# Minibinder design against RelE

The target was the bacterial addiction module toxin RelE.

Target sequence: MYEAIFYDDPETGREPVREYLKGLGDRISGYIYGILLHIESNGQLPGFPLASHVEGAIWELRFHKQGIYPRILYATVVGARLILLEGFTKTTRETPDKHKKAAKNRLAEFLKRSENQKSLAKESKRHGKSKKKK

Starting binder sequence: LRDIFPGFQSPQFNRELDEVYEDIMQNMIANFLDDDRDPTFEQVAETVVNYFFGSPLLAEGYLSLSEEGKQRLFQRFYDDLKAALAERRAQ

Folding the sequences together gives this model.
Amino acid sequence: MYEAIFYDDPETGREPVREYLKGLGDRISGYIYGILLHIESNGQLPGFPLASHVEGAIWELRFHKQGIYPRILYATVVGARLILLEGFTKTTRETPDKHKKAAKNRLAEFLKRSENQKSLAKESKRHGKSKKKK
Amino acid sequence: LRDIFPGFQSPQFNRELDEVYEDIMQNMIANFLDDDRDPTFEQVAETVVNYFFGSPLLAEGYLSLSEEGKQRLFQRFYDDLKAALAERRAQ
């Protein structure tokens, strides 16, 4: 059993992934929430093609609904928890650097909180760089 | 796909079933083409289940299936995906 946690900005309290999903409208966001609930109850992290490794500890959930390709960048935290870091709609084949940077900065901030130090799970620690491809 | 769910012949279920078929197929086609990977049956099955549980009505239909019915559902997506990828890669 997993728990999805929405990253919250420590200064504003804003949750970027929740706001992203709200911006997609009720039909698309409701569907994505349904899938997230299933991931939580299933007790296994999803694999490709629903999930793919992006960079370092950052993974990406890949959805499609009504012609839209939502993406959620996440990392796995000890205690069977997924921290949801960045949401965006795919417009290019590669994940844009600005979204990867936002997710990495938020994960680093999350891990610096004293209650979360050393909380990055082994399944999120993919030590190989993103596989170099042709 | 309706032939897999004979006990669920409501207009709403059929509409959601048609929609989820397209959503699953588009997601898988895009991801397997972008990453230049070949699908496994297990990857397809997992994706199908995750998407069906995005809707309470579709989840109910899925849970009503025998194990044979579930395998038939997965096989349909797997065969269709392989055909779609082969066609796209030939172009």
């Amino acid at each position: 059993m997993y728990e999805a946690i929405f990253y919250d900005d420590p200064e504003t309290g804003r949750e970027p992934v929740r706001e992203y999903l709200k911006g997609l409208g009720d039909r698309i966001s409701g569907y994505i929430y349904g899938i997230l609930l299933h991931i939580e109850s299933n007790g296994q992290l999803p694999g490709f093609p629903l999930a793919s490794h992006v960079e370092g500890a950052i993974w990406e959930l890949r959805f499609h609904k009504q012609g839209i390709y939502p993406r959620i960048l996440y990392a796995t935290v000890v205690g069977a928890r997924l921290i949801l870091l960045e949401g965006f709609t795919k417009t290019t084949r590669e994940t844009p650097d600005k979204h990867k940077k936002a997710a990495k900065n938020r994960l680093a901030e999350f891990l610096k909180r004293s209650e979360n130090q050393k909380s990055l799970a082994k399944e999120s620690k993919r030590h190989g760089k993103s596989k170099k491809k042709k | 796909l309706r032939d897999i769910f004979p006990g669920f012949q409501s207009p709403q279920f059929n509409r959601e079933l048609d929609e989820v078929y397209e959503d699953i197929m588009q997601n898988m086609i895009a991801n397997f083409l972008d990453d230049d990977r070949d699908p496994t049956f297990e990857q397809v099955a997992e994706t199908v289940v995750n998407y069906f549980f995005g809707s309470p009505l579709l989840a109910e239909g899925y849970l009503s299936l025998s194990e044979e019915g579930k395998q038939r559902l997965f096989q349909r997506f797997y065969d269709d995906l392989k055909a779609a990828l082969a066609e796209r890669r030939a172009q």

All structures and binding effects described here were computed, and none was measured.

## Binder helix 1 near target Arg62

Step 1, N27E, gave a large predicted loss. In the binder's first helix, Asn27 had hydrogen-bonded to the backbone of target Arg62, whereas the glutamate variant could not be placed reliably on the target. A carboxylate cannot donate a hydrogen bond and is costly to bury, either of which may have mattered. The starting design was kept.

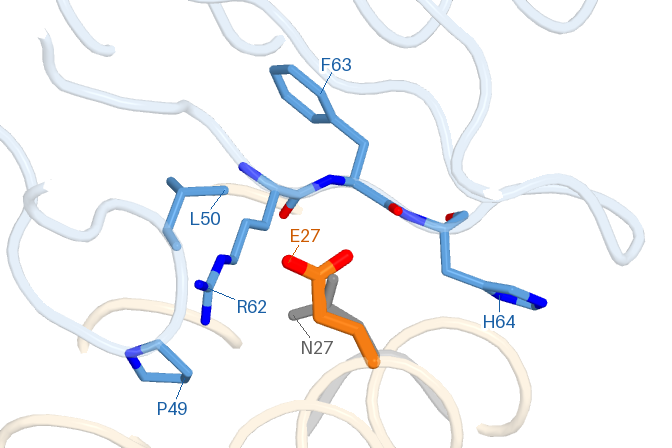
N27E laid onto the earlier design's pose near target Pro49, Leu50, Arg62, Phe63 and His64, with the old side chain gray, the new one orange and target residues blue. These views use one predicted model apiece and draw its polar contacts as dashes; the text follows the consensus of the predictions, so the two can differ.

In step 2, N31A was predicted to bind better and became the best design so far. Binder Asn31 had touched target Phe48, Pro49 and Arg62 and hydrogen-bonded to the Pro49 backbone. Alanine kept only the packing against Phe48 and Pro49, but other contacts appeared: binder Asp23 met target His64, binder Asn27 gained a hydrogen bond to target Arg62, and binder Asp34 formed a salt bridge with target Arg93. The smaller side chain may have let its neighbors settle more favorably.

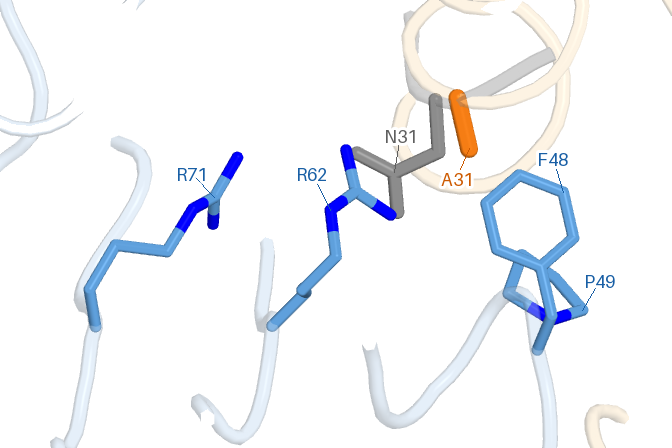
N31A beside target Phe48, Pro49, Arg62 and Arg71.

## Binder helix 2 against the target helix

Step 3, G54W, left predicted binding about the same and was not kept. Binder Gly54 had only grazed target Gly30, Tyr31, Gly34 and Ile35. Tryptophan lay against Tyr31 and Gly34, while binder Asp23 and Gln26 gained contacts with target Tyr31 and Tyr69, respectively, all without net benefit.

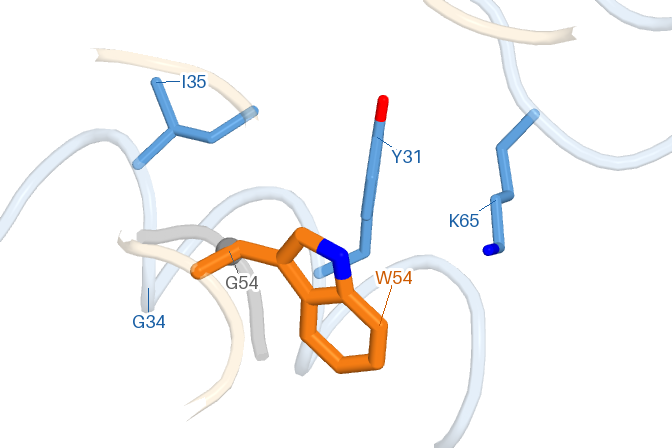
G54W with target Tyr31, Gly34, Ile35 and Lys65.

G54L, in step 4, was far inferior by the score and was discarded. Glycine's light contact gave way to a complex with no dependable arrangement. Size alone could not explain this, since tryptophan had been tolerated. Perhaps a flat ring fitted against the target helix where a branched chain did not.

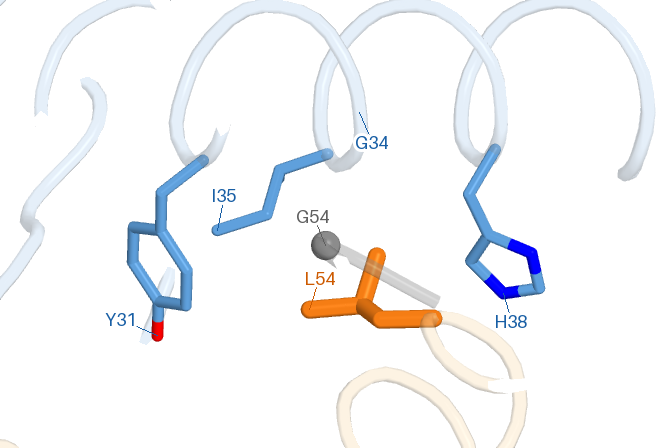
G54L with target Tyr31, Gly34, Ile35 and His38.

## Binder helix 1 along target residues 62 to 69

Step 5, A30D, brought a predicted gain and was carried forward alongside N31A. Binder Ala30 had scarcely reached target Arg62 and Tyr69. Aspartate rested against Tyr69 and hydrogen-bonded to it, so the gain probably came from giving the tyrosine hydroxyl a partner.

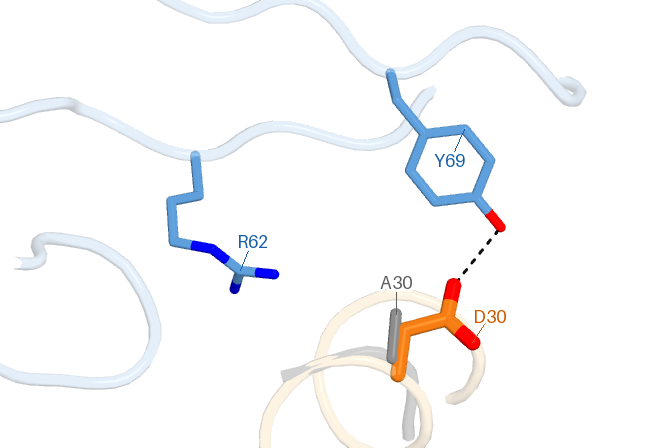
A30D beside target Arg62 and Tyr69.

With D23Y in step 6, the design was predicted to bind far worse, and Asp23 was retained. This binder residue had hydrogen-bonded to target His64 and the Gln66 backbone and formed a salt bridge with target Lys65. The tyrosine variant had no trustworthy binding mode, suggesting that a bulky neutral ring could not support this polar network.

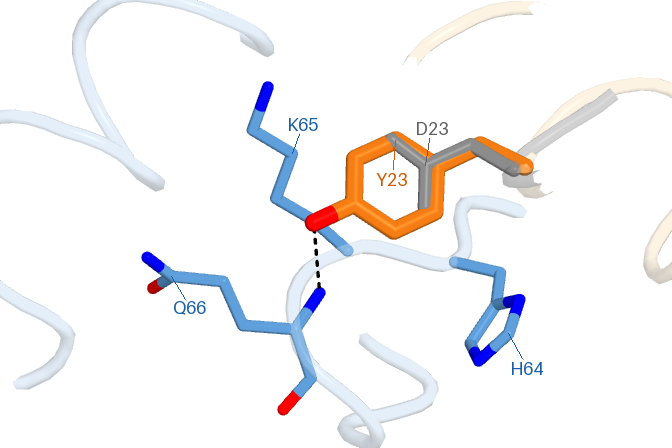
D23Y near target His64, Lys65 and Gln66.

Step 7, N27F, was superior by the score and joined N31A+A30D in the best design so far. Binder Asn27's hydrogen bond to the target Arg62 backbone gave way to a ring nestled among target Pro49, Leu50, Arg62, Phe63 and His64. Binder Tyr51 gained contact with Leu50, binder Ala31 drew away from target Phe48, and binder Asp23 now bonded to His64 through its backbone instead. Together with the glutamate result, this suggested a pocket that rewarded nonpolar filling over polar bonding.

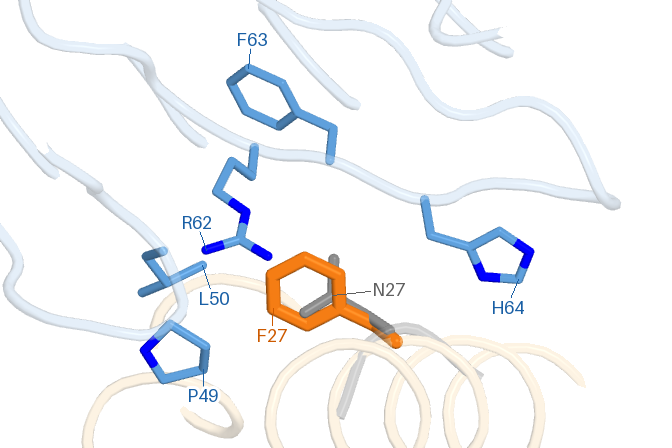
N27F among target Pro49, Leu50, Arg62, Phe63 and His64.

In step 8, D23N produced a predicted loss and was dropped. Asparagine preserved the hydrogen bonds to target His64 and Gln66 but could not form the salt bridge with Lys65. A salt bridge between binder Glu19 and target Arg27 also disappeared. Because asparagine and aspartate have nearly the same shape, the missing charge was the likely cause.

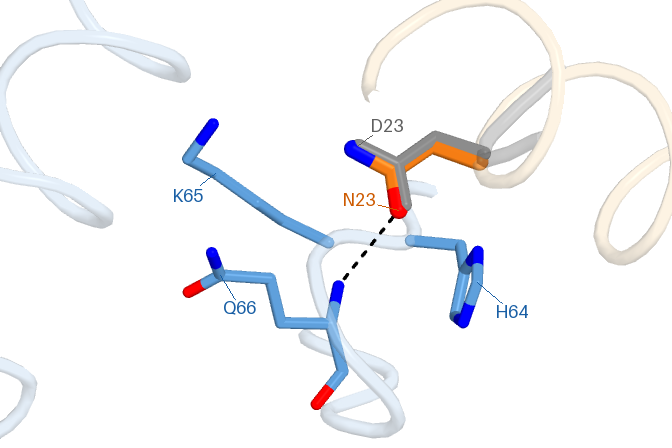
D23N with target His64, Lys65 and Gln66.

## Around the target's Phe48 loop

Step 9, R37L, made no appreciable difference to predicted binding and was not adopted. From the loop between the binder's helices, both arginine and leucine leaned on target Phe48, so that contact apparently needed no positive charge.

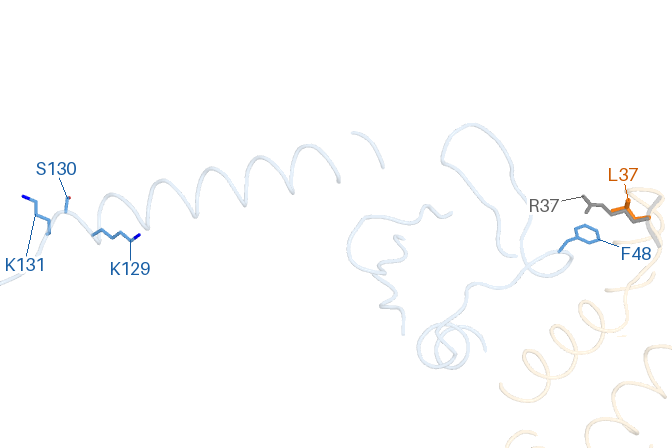
R37L with target Phe48, Lys129, Ser130 and Lys131.

A31E, in step 10, was about level by the score, so alanine stayed. Binder Ala31 by then only brushed target Phe48, Pro49 and Arg62. Glutamate reached Pro49 and formed salt bridges with target Arg62 and Arg71. Binder Asp34 also paired with target Lys90, while binder Val49 lost touch with target His38. The cost of stripping water from the charged groups may have offset the new pairings.

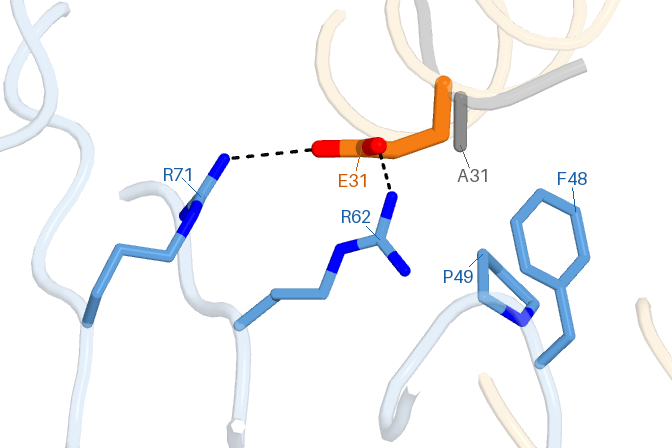
A31E beside target Phe48, Pro49, Arg62 and Arg71.

## The interface edges near target His38 and Arg27

Step 11, V49K, gave neither a predicted gain nor a loss and was set aside. In the binder's second helix, lysine touched target His38 as valine had, presumably through the hydrocarbon part of its chain.

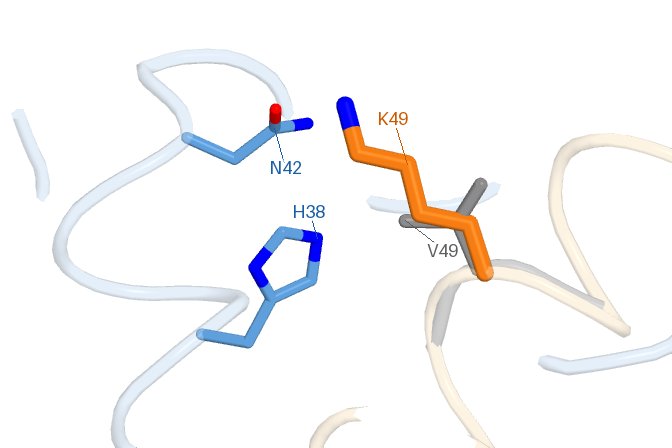
V49K near target His38 and Asn42.

In step 12, E19Y was predicted to bind about as well as the best design so far, which remained in place. Binder Glu19, in the first helix, had formed a salt bridge with target Arg27, whereas tyrosine found no lasting partner. Binder Val49 also lost contact with target His38. Neither contact seemed to contribute much.

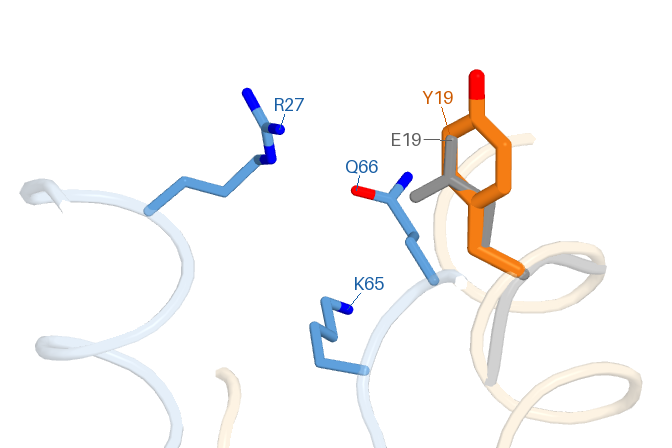
E19Y near target Arg27, Lys65 and Gln66.

E19D, in step 13, also left the prediction essentially unchanged, and glutamate was kept. The shorter acid gave up the bridge to target Arg27 and only skimmed target Gln66. That bridge again looked dispensable, making its loss an unlikely explanation for the D23N result.

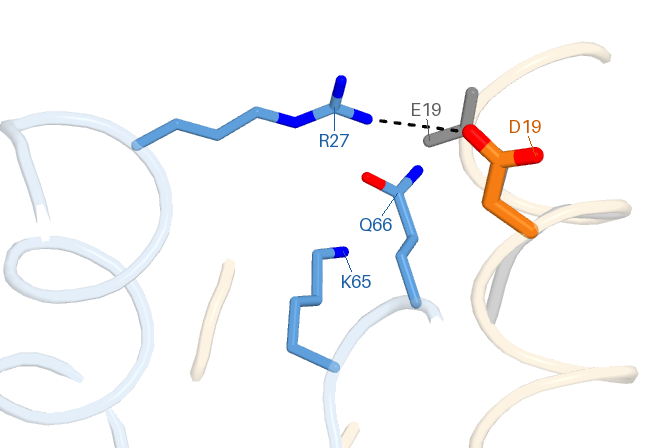
E19D near target Arg27, Lys65 and Gln66.

## Around target His64

Step 14, D23L, caused a large predicted loss and was rejected. Leucine kept the binder's backbone hydrogen bond to target His64 and lay against His64 and Lys65, but lost both the Lys65 salt bridge and the hydrogen bond to the Gln66 backbone. It fared worse than asparagine, which had kept the latter bond, suggesting that charge and hydrogen bonding both mattered here.

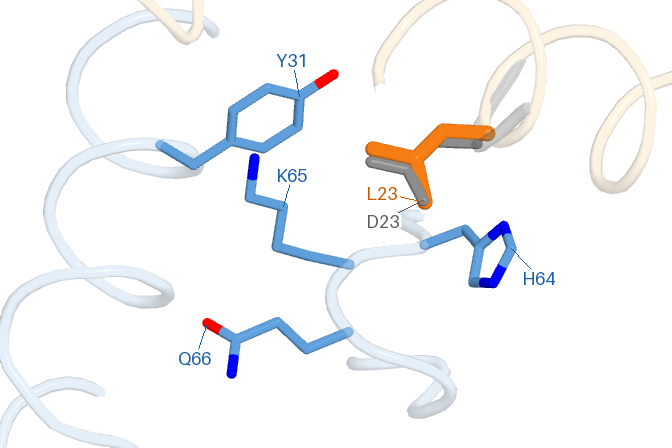
D23L with target Tyr31, His64, Lys65 and Gln66.

In step 15, Y51W was roughly equal by the score and was not taken up. Tyr51, in the binder's second helix, had touched target Tyr31 and Leu50 and hydrogen-bonded to the His64 backbone. Tryptophan kept these interactions, hydrogen-bonded to Tyr31 and spread onto target Ile35, Phe63 and His64. The contacts did not explain why this broader fit brought no gain.

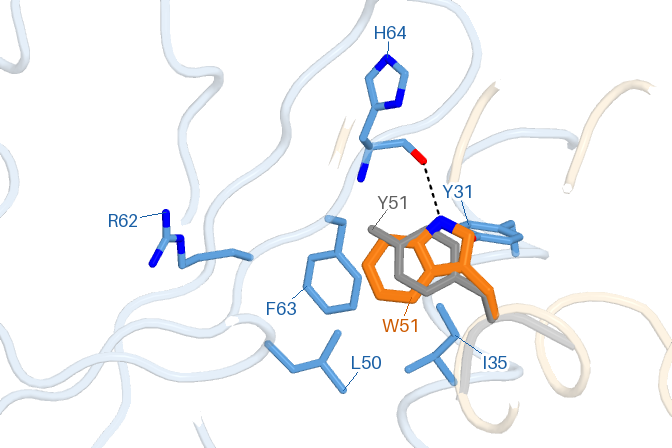
Y51W among target Tyr31, Ile35, Leu50, Arg62, Phe63 and His64.

## The binder loop and the end of helix 1

Step 16, R37V, had little effect on predicted binding, and binder Arg37 stayed. Valine maintained the contact with target Phe48, as leucine had, so side-chain length seemed to matter as little as charge.

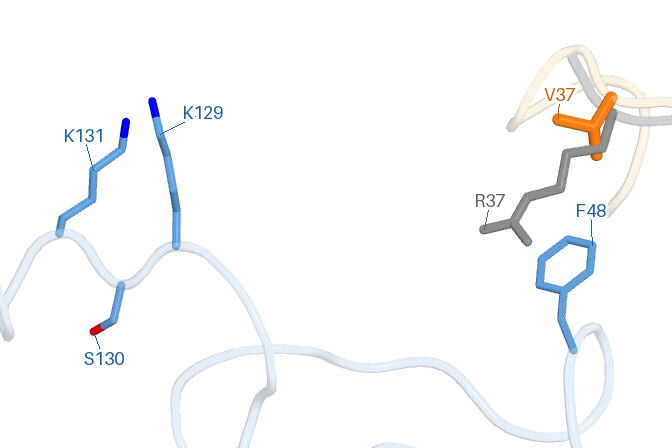
R37V with target Phe48, Lys129, Ser130 and Lys131.

D35G, in step 17, was predicted to bind much as before and was not kept. Binder Asp35 had rested against target Phe48, while glycine made no consistent contact. Other binder residues around that ring, including Phe32, Arg37 and Gln43, may have been sufficient.

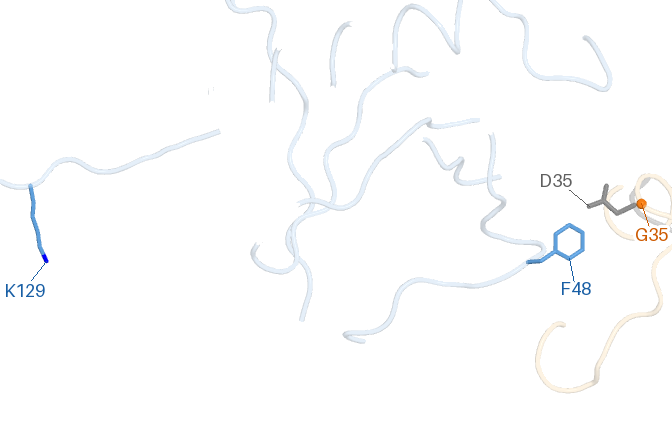
D35G near target Phe48 and Lys129.

## What the predictions favor

The best design overall carried N27F+A30D+N31A. It was predicted to bind far better than the starting design, and its interface was modelled with confidence.

Final binder sequence: LRDIFPGFQSPQFNRELDEVYEDIMQFMIDAFLDDDRDPTFEQVAETVVNYFFGSPLLAEGYLSLSEEGKQRLFQRFYDDLKAALAERRAQ

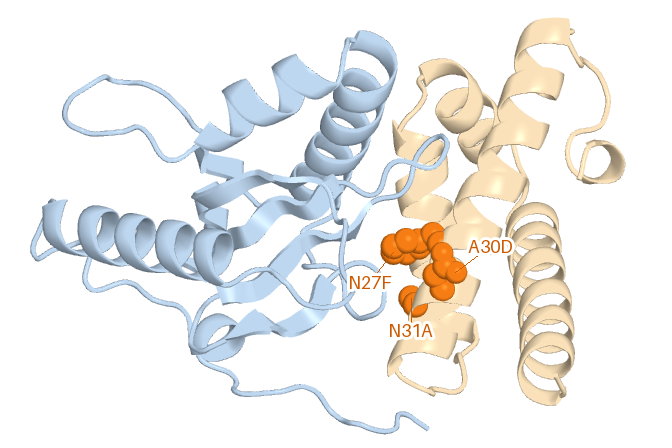
The whole final complex, with the target pale blue, the binder pale orange and the side chains that differ from the start as orange spheres.

The predictions favored a binder whose first helix combined nonpolar packing with well-placed acids. Position 23 needed aspartate, which paired with target Lys65 and hydrogen-bonded to the Gln66 backbone. Position 27 did best with phenylalanine in the pocket formed by target Pro49, Leu50 and Arg62 to His64. Position 30 benefited from aspartate as a partner for target Tyr69. At position 31, alanine improved on asparagine, and glutamate later matched alanine.

Binder position 51 accepted either tyrosine or tryptophan, both aromatic residues able to bond to the target His64 backbone. Positions 19, 35, 37 and 49 tolerated the replacements tried. Binder Phe32, Gln43 and Glu46 contacted the target's Phe48 loop, and binder Asn50 and Phe53 met target Ile35 and His38, respectively, but their importance went untested.

Extra contacts or salt bridges did not by themselves assure a predicted gain. The replacements the predictions disfavored were neutral residues at binder position 23, especially leucine or tyrosine, glutamate at position 27, and leucine at position 54.